# Nanobody variants against a type VI secretion lipoprotein from Pseudomonas

Target, type VI secretion lipoprotein (unclassified Pseudomonas; possibly one domain of it): MPFFKCPPQRWLTLIALLSLSGCSLLSSAPEPTRLDLTLAASDRLNPDQHDRPSPVVLRLFELRHPVAFETADFFSLYERPRDTLAADLLVSEELELRPGETRRLKLLVESGRHLGVLAAYRELNETRWRQVLTLGPGQRNQAVLLLDHNGIEQRRGPPAPDGEW

Starting binder, a 116-residue nanobody: QVQLVESGGGLVQPRGSLRLSCAASGFTFSNKRMSWYRQAPGKEREMVSTITPSDSDINYSDSVKGRFTISRDNAKNTVYLHMNSLKPEDTAVYYCNAKMLFGEPWGQGTQVTVSS

A model of the two together, with the target as the first chain:
Amino acid sequence: MPFFKCPPQRWLTLIALLSLSGCSLLSSAPEPTRLDLTLAASDRLNPDQHDRPSPVVLRLFELRHPVAFETADFFSLYERPRDTLAADLLVSEELELRPGETRRLKLLVESGRHLGVLAAYRELNETRWRQVLTLGPGQRNQAVLLLDHNGIEQRRGPPAPDGEW
Amino acid sequence: QVQLVESGGGLVQPRGSLRLSCAASGFTFSNKRMSWYRQAPGKEREMVSTITPSDSDINYSDSVKGRFTISRDNAKNTVYLHMNSLKPEDTAVYYCNAKMLFGEPWGQGTQVTVSS
């Protein structure tokens, strides 16, 4: 393109000034990461000492990095999450699932973040009471978590219903 | 019901100071990242400052660094914005916001006006 056949110093100067001005005029936030999360509790959820199903408390943690969540013990995460997770903890939410319940959540997560899921099962030694979901940054993600007497299991789920938020 | 109520705005002279407060209720305040945003007339709402639940990660926009200080008091369910060395460019409605996974509740805002 022979555009710079004109006095090239003027064009180069104008291009440089426009580039600097353009950078200062545009400021964009990172695209949020979206998650369509289905929580499906079985009829055998969180059995008590008489083998009767019971509700389970879930905590959802938005995490900068997952390692502290993956390596801490249950009581540190449950009783002292701010101290245990420190700068990795951006937000936590709590909910209760009943046996046989299906709950669908539409979540906004910052790009490059992880979602930690903790379930307060009565029997911690024999259950998978934590799960980390690693999300595609700036994308629409979907996940299905099955909760039964053995804990949390991630499984394949249908695509997001309409793809809109 | 989730509520965020901002207060402490007003008219102030240039180079003056103000302290904004945001009282929160209806949710577990201590496990939410809290933020201040502002919106000047005819402009988009912009981030001013954020503070994590542990308060170990605090961020400021470039326009307020060194002049504003965010803090939180989890016992009072309150987040603060101490604004020093105020400039006419800081004139805006200031909004408090709580990070949540299922939405972003906003307060009604408090007006800050820095006279020229």

Type VI secretion systems are machines that many bacteria use to inject toxic proteins into neighboring cells. Every structure and every binding effect described here is computed; none has been measured in a laboratory. Numbering runs sequentially along each chain shown, so nanobody positions may differ from those of antibody schemes.

The site on the target mixes charged and nonpolar surface. Its strands supply Leu60, Glu62, Leu90, Val91, Ser92, Glu93, Leu108 and Leu115. Arg82 comes from a helix, while Arg64, Ala86, Ala87, Leu89 and Glu110 lie in loops.

In the starting model, all three binder loops take part. In CDR1, Ser30 hydrogen-bonds to the target's Arg82, Asn31 bonds to Ser92 through both backbone and side chain, Lys32 pairs with Glu93, and Arg33 pairs with Glu110. In CDR2, Pro53 rests against Arg82, Leu89 and Leu90, Ser54 and Ser56 reach the backbone of Ala86 and Ala87, and Asp57 pairs with Arg64. In CDR3, Lys99 pairs with Glu62, Leu101 sits among Leu60, Val91 and Leu115, and Phe102 lies against Glu93.

Each variant below is built on the incumbent, the best design so far, and compared with it. The starting binder is the first incumbent.

## 1. p.Pro53Val/p.Ser54Asp

Both mutations fall in CDR2. Pro53 lies against the target's Arg82, Leu89 and Leu90. Its neighbor Ser54 touches Ala86 and hydrogen-bonds to that residue's backbone through its side chain. Val keeps position 53 nonpolar, whereas Asp brings a negative charge to position 54.

The variant is expected to be a much weaker binder, and the incumbent stays. The model finds no reliable placement for it, so there are no new contacts to read. One possible cause is the charge that Asp puts beside nonpolar Ala86, but the two mutations came together and their effects cannot be separated.

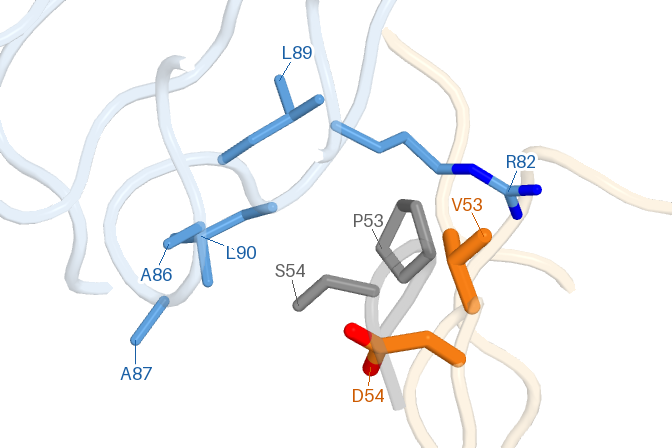
Close-up of p.Pro53Val/p.Ser54Asp near target residues Arg82, Ala86, Ala87, Leu89 and Leu90, with the old side chains in gray, the new ones in orange and the target's residues in blue. These views use one predicted model apiece and draw its polar contacts as dashes; the description keeps to bonds found in a majority of the models.

## 2. p.Asn31Glu/p.Pro53Tyr

Asn31, in CDR1, meets the target's Ser92 in several ways: a bond between the two backbones, side-chain hydrogen bonds to Ser92's backbone and side chain, and direct packing. Glu is longer and negatively charged. In CDR2, Tyr replaces the compact Pro53, which touches Arg82, Leu89 and Leu90, with a large aromatic side chain.

Computed binding goes down sharply, and the incumbent is kept. Again the model offers no dependable pose. Glu lacks the amide group of Asn, which may cost the side-chain bonding to Ser92, although the bulkier Tyr53 could be just as responsible.

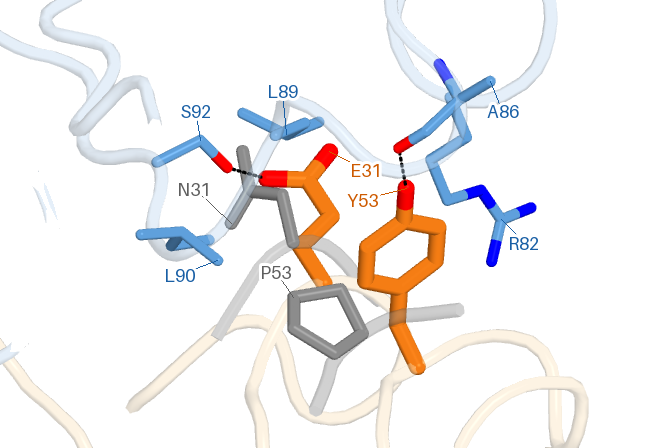
Close-up of p.Asn31Glu/p.Pro53Tyr with target residues Arg82, Ala86, Leu89, Leu90 and Ser92.

## 3. p.Asn31Asp/p.Asp57Ser

Here Asn31, with its cluster of bonds to the target's Ser92, becomes Asp, which is nearly the same size but charged. At the far end of CDR2, Asp57 forms a salt bridge with the target's Arg64, and Ser takes its place.

The calculation strongly disfavors this variant, so the incumbent does not change. Its position on the target is not predicted with any confidence. Ser has no charge to offer Arg64, so a lost salt bridge is a plausible part of the drop. How much Asp31 adds to it is unknown.

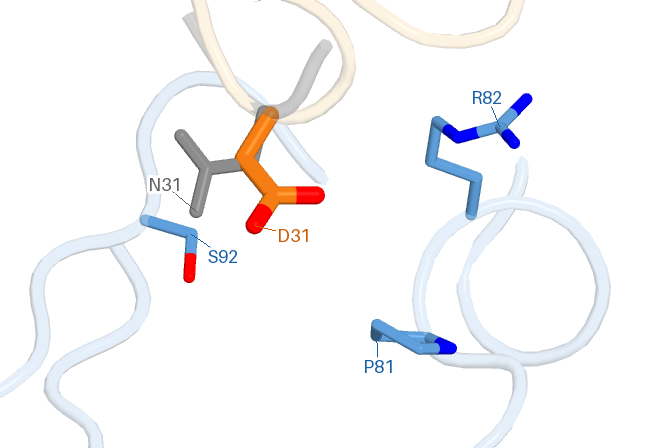
Close-up of p.Asn31Asp with target residues Pro81, Arg82 and Ser92.

## 4. p.Phe102Leu

Phe102, in CDR3, lies against the target's Glu93 and has no other listed contact. Leu is also nonpolar, but it is smaller and has no aromatic ring.

Predicted binding is greatly reduced, and the incumbent remains in place. The model cannot settle the variant on the target. The contacts do not explain this well: losing a ring beside one glutamate seems a small change for so large an effect.

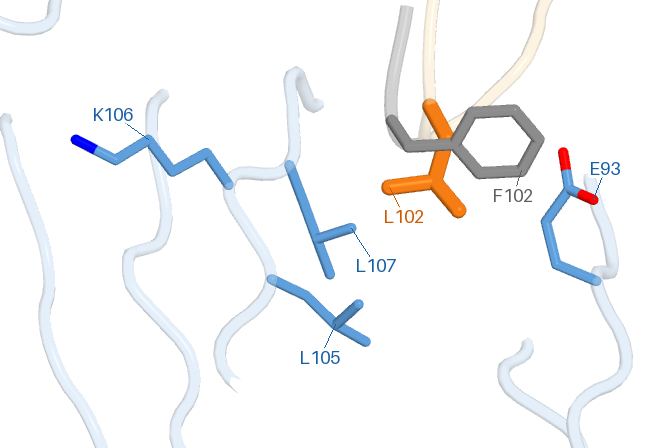
Close-up of p.Phe102Leu with target residues Glu93, Leu105, Lys106 and Leu107.

## 5. p.Ser56Gly

Ser56, in CDR2, makes one listed contact, a hydrogen bond from its side chain to the backbone of the target's Ala87. Gly has no side chain with which to make it.

This single mutation is expected to give a far weaker binder, and the incumbent holds. No trustworthy pose comes out of the model. The missing hydrogen bond is the likeliest reason, and since nothing else changed, the loss belongs to this position.

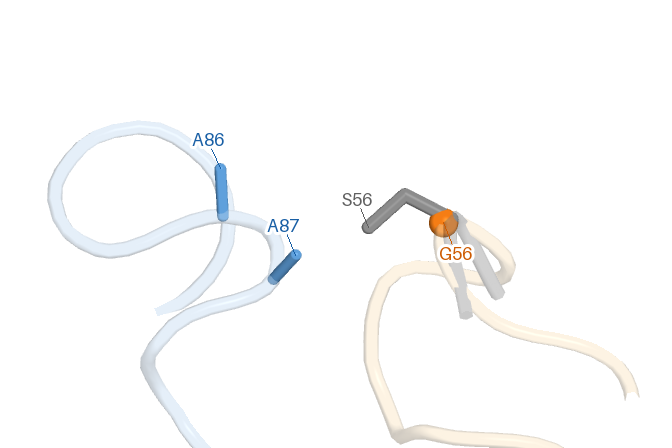
Close-up of p.Ser56Gly with target residues Ala86 and Ala87.

## 6. p.Leu101Glu

Leu101, in CDR3, touches the target's Leu60, Glu62, Val91, Glu93 and Leu115. Its backbone also bonds to Glu93 and to the backbone of Leu108. The mutation swaps this nonpolar side chain for an acidic one.

Computed binding falls by a large margin, so the incumbent is retained. The modelled position is too uncertain to interpret. A negative charge probably suits this place badly, with nonpolar residues around it and two target glutamates, Glu62 and Glu93, close by.

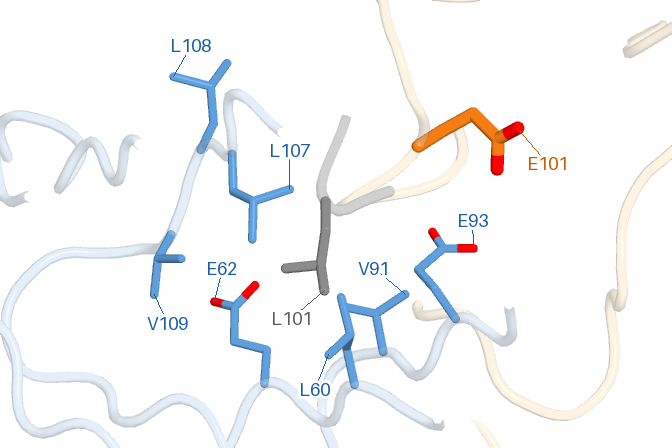
Close-up of p.Leu101Glu, with the variant laid onto the earlier design's pose, and target residues Leu60, Glu62, Val91, Glu93, Leu107, Leu108 and Val109.

## 7. p.Ser30Asp

Ser30, in CDR1, forms a hydrogen bond with the target's Arg82. Asp is slightly larger and carries a negative charge.

The calculation favors this variant, which becomes the new incumbent. Asp30 now forms a salt bridge with Arg82 and lies against it, while the binder's Lys99 gains packing against the target's Glu62. The likely reason is charge: an acidic side chain answers a basic one where Ser had only polarity to offer.

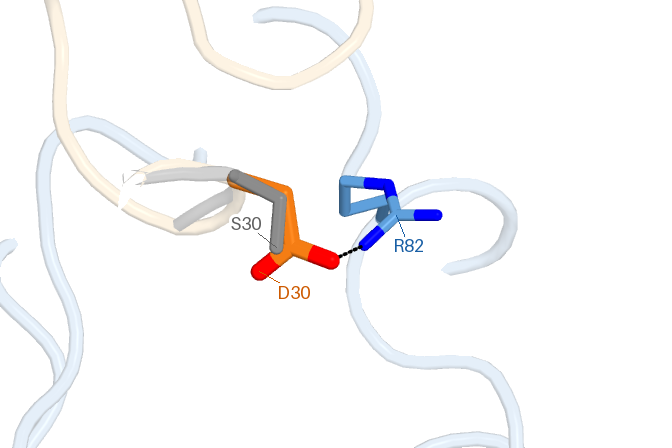
Close-up of p.Ser30Asp with target residue Arg82, the old binder being laid onto the new pose.

## 8. p.Leu101Phe/p.Phe102Gly

Two neighbors in CDR3 change together. In the incumbent, Leu101 touches the target's Leu60, Glu62, Val91, Glu93 and Leu115, and Phe102 lies against Glu93, Leu105 and Leu107. The pair moves the aromatic ring to position 101 and leaves position 102 without a side chain.

Predicted binding is improved, and the double mutation is carried forward. The pose shifts. Phe101 keeps all of Leu101's side-chain neighbors and adds Phe61, Ser92, Leu107 and Val109, while its backbone still bonds to that of Leu108. Gly102 has no lasting contact. The larger nonpolar side chain at 101 may well account for the gain, but the two mutations are not tested apart.

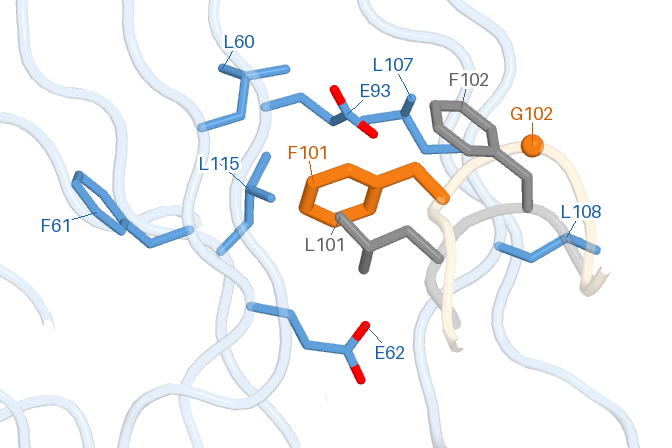
Close-up of p.Leu101Phe/p.Phe102Gly with target residues Leu60, Phe61, Glu62, Glu93, Leu107, Leu108 and Leu115.

## 9. p.Asn31Phe/p.Ser56Ile

Both mutations replace a polar side chain with a nonpolar one. Asn31 bonds to the target's Ser92 through its backbone and its side chain, and Ser56 bonds to the backbone of Ala87.

The variant is expected to bind far more weakly, and the incumbent stays. This time the contacts can be read. Phe31 keeps the backbone bond to Ser92 and lies against Pro81, Arg82 and Ser92, but the side-chain hydrogen bonds are gone. Ile56 touches Ala86 and no longer bonds to Ala87. Elsewhere, the binder's Asp30 and Ser54 lose their packing against Arg82, and Lys99 loses its packing against Glu62. The added nonpolar contact probably does not repay the lost hydrogen bonds, though neither mutation can be blamed alone.

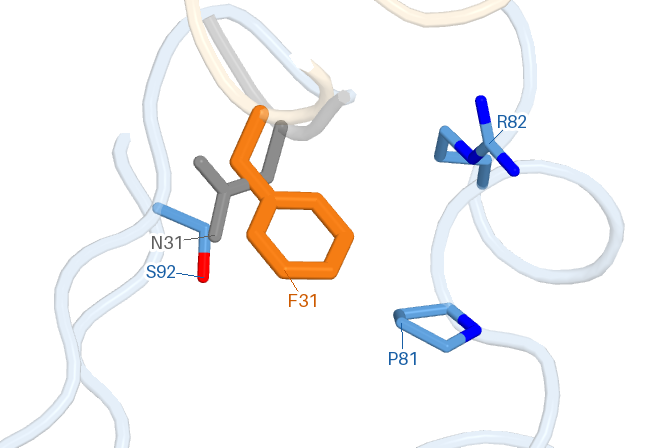
Close-up of p.Asn31Phe with target residues Pro81, Arg82 and Ser92.

## 10. p.Pro53Asp/p.Ser56Tyr

In CDR2, Pro53 still touches the target's Arg82, Leu89 and Leu90, and Ser56 still bonds to the backbone of Ala87. Asp adds a charge at the first position, and Tyr adds a large aromatic group at the second.

The calculation disfavors the pair heavily, so the incumbent is unchanged. The binder's placement becomes unreliable. Asp might have been expected to attract Arg82, but it also puts a charge beside Leu89 and Leu90, which may outweigh that. Tyr56 could contribute equally.

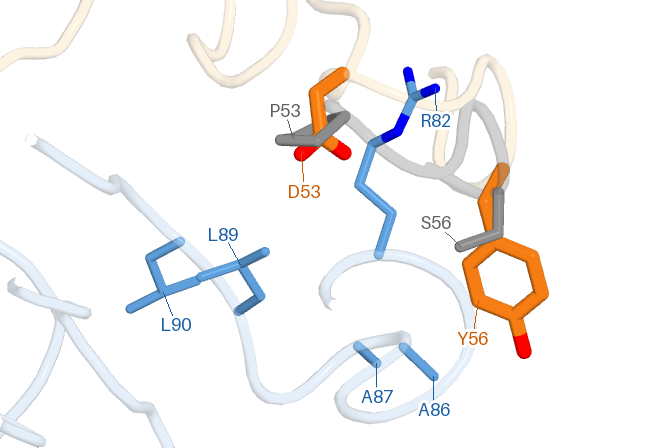
Close-up of p.Pro53Asp/p.Ser56Tyr with target residues Arg82, Ala86, Ala87, Leu89 and Leu90.

## 11. p.Ser56Gly/p.Lys99Asn

Ser56 again loses its side chain, and with it the means to bond to the backbone of the target's Ala87. In CDR3, Lys99 forms salt bridges with Glu62 and Glu110 and touches Leu90 and Val91. Asn is shorter and uncharged.

Computed binding drops steeply, and the incumbent survives. No firm pose is predicted. Asn cannot pair with the two glutamates, which probably hurts. Still, p.Ser56Gly alone was already very costly in the starting binder, so the share due to position 99 stays open.

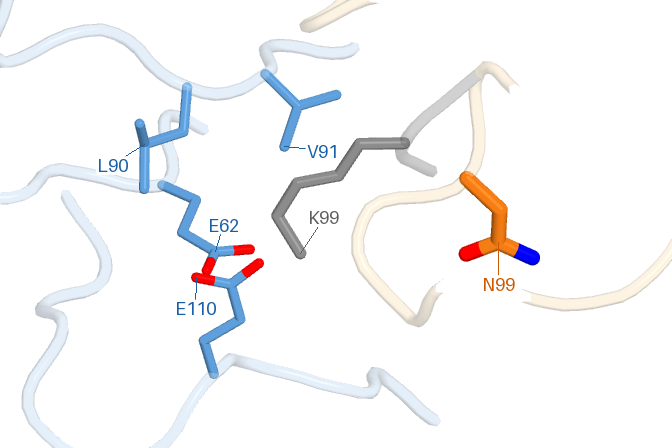
Close-up of p.Lys99Asn, with the variant laid onto the earlier design's pose, and target residues Glu62, Leu90, Val91 and Glu110.

## 12. p.Lys32Arg/p.Pro53Gly

Lys32, in CDR1, forms a salt bridge with the target's Glu93, bonds to the backbone of Ser92 and touches Val91. Arg preserves the positive charge on a larger side chain. Gly at position 53 removes the side chain that meets Arg82, Leu89 and Leu90.

Predicted binding is much reduced, and the incumbent is kept. The model cannot place this variant with confidence. Since the charge at 32 is conserved, the missing nonpolar contact at 53 is the simpler explanation, but the pair does not prove it.

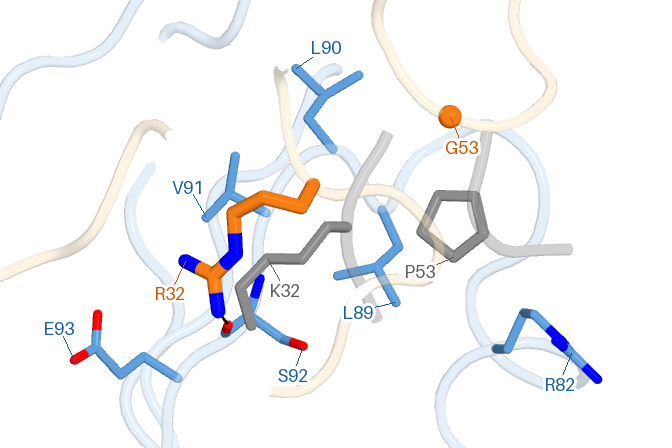
Close-up of p.Lys32Arg/p.Pro53Gly with target residues Arg82, Leu89, Leu90, Val91, Ser92 and Glu93.

## 13. p.Pro53Val

The first variant's mutation at position 53 returns, now alone and on a stronger predicted background. Pro53 has the same neighbors as before: the target's Arg82, Leu89 and Leu90.

The variant is expected to be a far weaker binder, and the incumbent stands. Its pose is not resolved with confidence. Val is nonpolar and close to Pro in size, so the contacts give no clear reason. The result does show that, in this background, the mutation is costly without any partner.

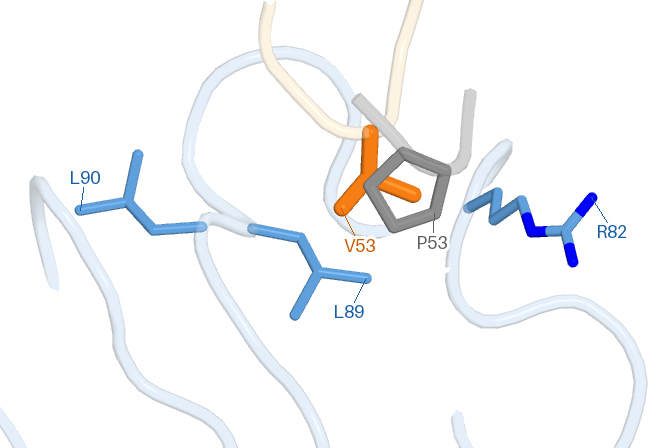
Close-up of p.Pro53Val with target residues Arg82, Leu89 and Leu90.

## 14. p.Thr52Val/p.Gly103Asn

These positions sit at the edge of the contact area. Thr52, in CDR2, only grazes the target's Ala87, Leu89 and Leu90, and Gly103, in CDR3, comes just within reach of Leu108. Val makes position 52 fully nonpolar, and Asn gives position 103 a polar side chain.

Computed binding goes up, and both mutations join the incumbent. The contacts are as light as before and do not explain the gain. Val may suit the nonpolar neighbors of position 52 better than Thr, but Asn103 could matter as much.

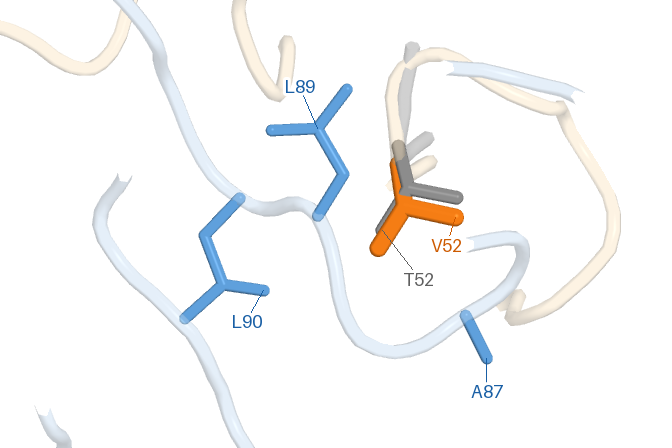
Close-up of p.Thr52Val with target residues Ala87, Leu89 and Leu90.

## 15. p.Asp30Met

Asp30 holds the target's Arg82 through a salt bridge and packing. Met is longer, nonpolar and uncharged.

The calculation puts this variant far below the incumbent, which remains. Met30 makes only slight contact with Arg82, and the neighboring Asn31 loses its side-chain bond to the backbone of Ser92. Losing the charge that pairs with Arg82 is the likely cause, and no other mutation confuses the comparison.

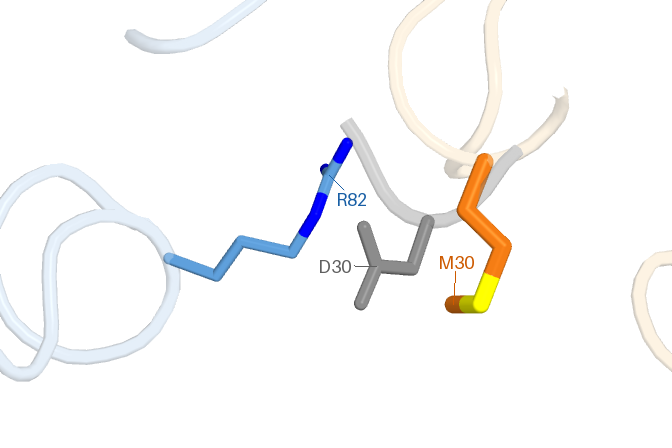
Close-up of p.Asp30Met with target residue Arg82.

## 16. p.Val52His/p.Gly102Lys

Val52 lies lightly against the target's Ala87, Leu89 and Leu90, and Gly102 barely meets Leu108. His makes the first position polar and aromatic, and Lys gives the second a long, positively charged side chain.

A much weaker binder is expected, so the incumbent carries on. The model reaches no convincing pose. Polar or charged groups beside these nonpolar residues may be poorly tolerated, but the two mutations cannot be told apart.

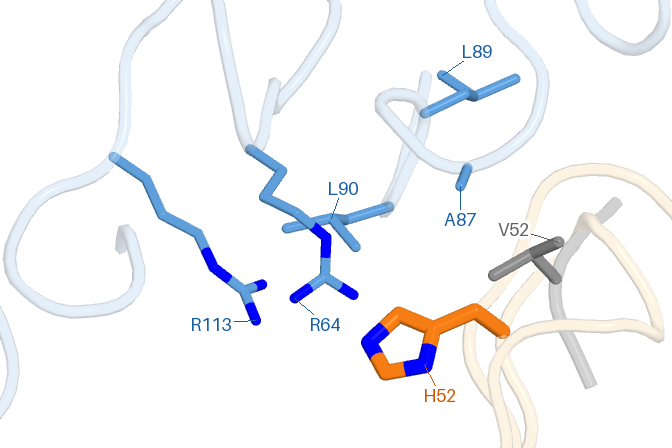
Close-up of p.Val52His with target residues Arg64, Ala87, Leu89, Leu90 and Arg113.

## 17. p.Phe101Leu/p.Gly102Phe

This pair restores the starting residues at both positions. Phe101 touches a broad group on the target: Leu60, Phe61, Glu62, Val91, Ser92, Glu93, Leu107, Val109 and Leu115. Gly102 has only a faint contact with Leu108.

Predicted binding is essentially unchanged, and the incumbent is retained. Leu101 touches only Leu60, Val91 and Glu93, though its backbone gains a bond to Glu93 and keeps the one to Leu108. Phe102 lies against Glu93, Leu105 and Leu107. The binder's Asn31 loses its bond to the side chain of Ser92, and Ser54 its packing against Arg82. The ring's contacts at 102 probably offset much of what position 101 gives up.

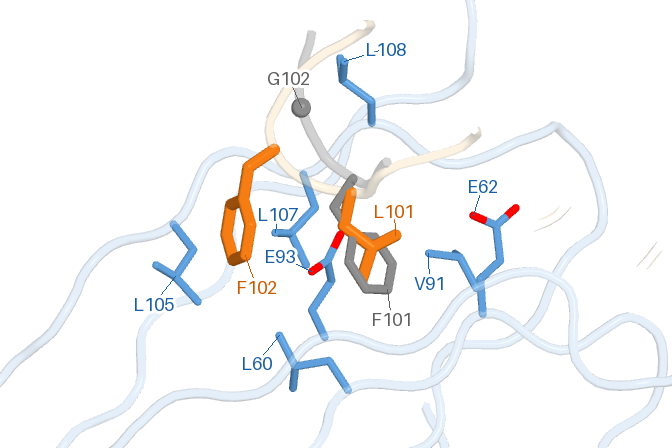
Close-up of p.Phe101Leu/p.Gly102Phe with target residues Leu60, Glu62, Val91, Glu93, Leu105, Leu107 and Leu108.

## The final design

The last incumbent is the best design overall. It carries p.Ser30Asp, p.Thr52Val, p.Leu101Phe, p.Phe102Gly and p.Gly103Asn, and it is predicted to be a far stronger binder than the start. Its modelled interface is confident.

Final binder: QVQLVESGGGLVQPRGSLRLSCAASGFTFDNKRMSWYRQAPGKEREMVSTIVPSDSDINYSDSVKGRFTISRDNAKNTVYLHMNSLKPEDTAVYYCNAKMFGNEPWGQGTQVTVSS

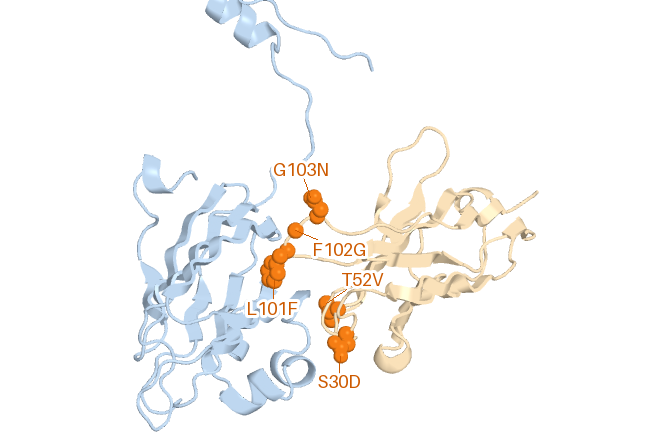
The whole final complex, with the target in pale blue, the binder in pale orange and the side chains that differ from the start as orange spheres.

## What this target wants from a binder

The predictions favor a binder that answers the target's charges and fills its nonpolar patch. The clearest charge lesson is at position 30, where an acidic side chain facing Arg82 does better than Ser and far better than Met. Lys32 facing Glu93, Arg33 facing Glu110, Asp57 facing Arg64 and Lys99 facing Glu62 follow the same logic. The evidence there is thinner: Arg33 was never varied, and the others changed only alongside another mutation.

Position 101 calls for a sizeable nonpolar side chain, and Glu there is strongly disfavored. Phe101 with Gly102 and Leu101 with Phe102 come out about equal in the latest background, although the first pair was ahead earlier. The two positions are best designed together, and Leu at both did badly in the starting binder.

Small polar residues appear to matter at two places. Ser56 should keep its bond to the backbone of Ala87, since Gly alone is very costly, and Ile and Tyr also fail in pairs. Asn31 looks well matched to Ser92; Asp, Glu and Phe all fare badly there, but always with a partner mutation.

Pro53 is best left alone. Val fails by itself, and Tyr, Asp and Gly fail in combination, for reasons the contacts only partly show. Val52 with Asn103 is a modelled gain whose source remains unclear. What to avoid, then, is charge in the nonpolar patch, loss of a paired charge, and loss of the side-chain bond at 56.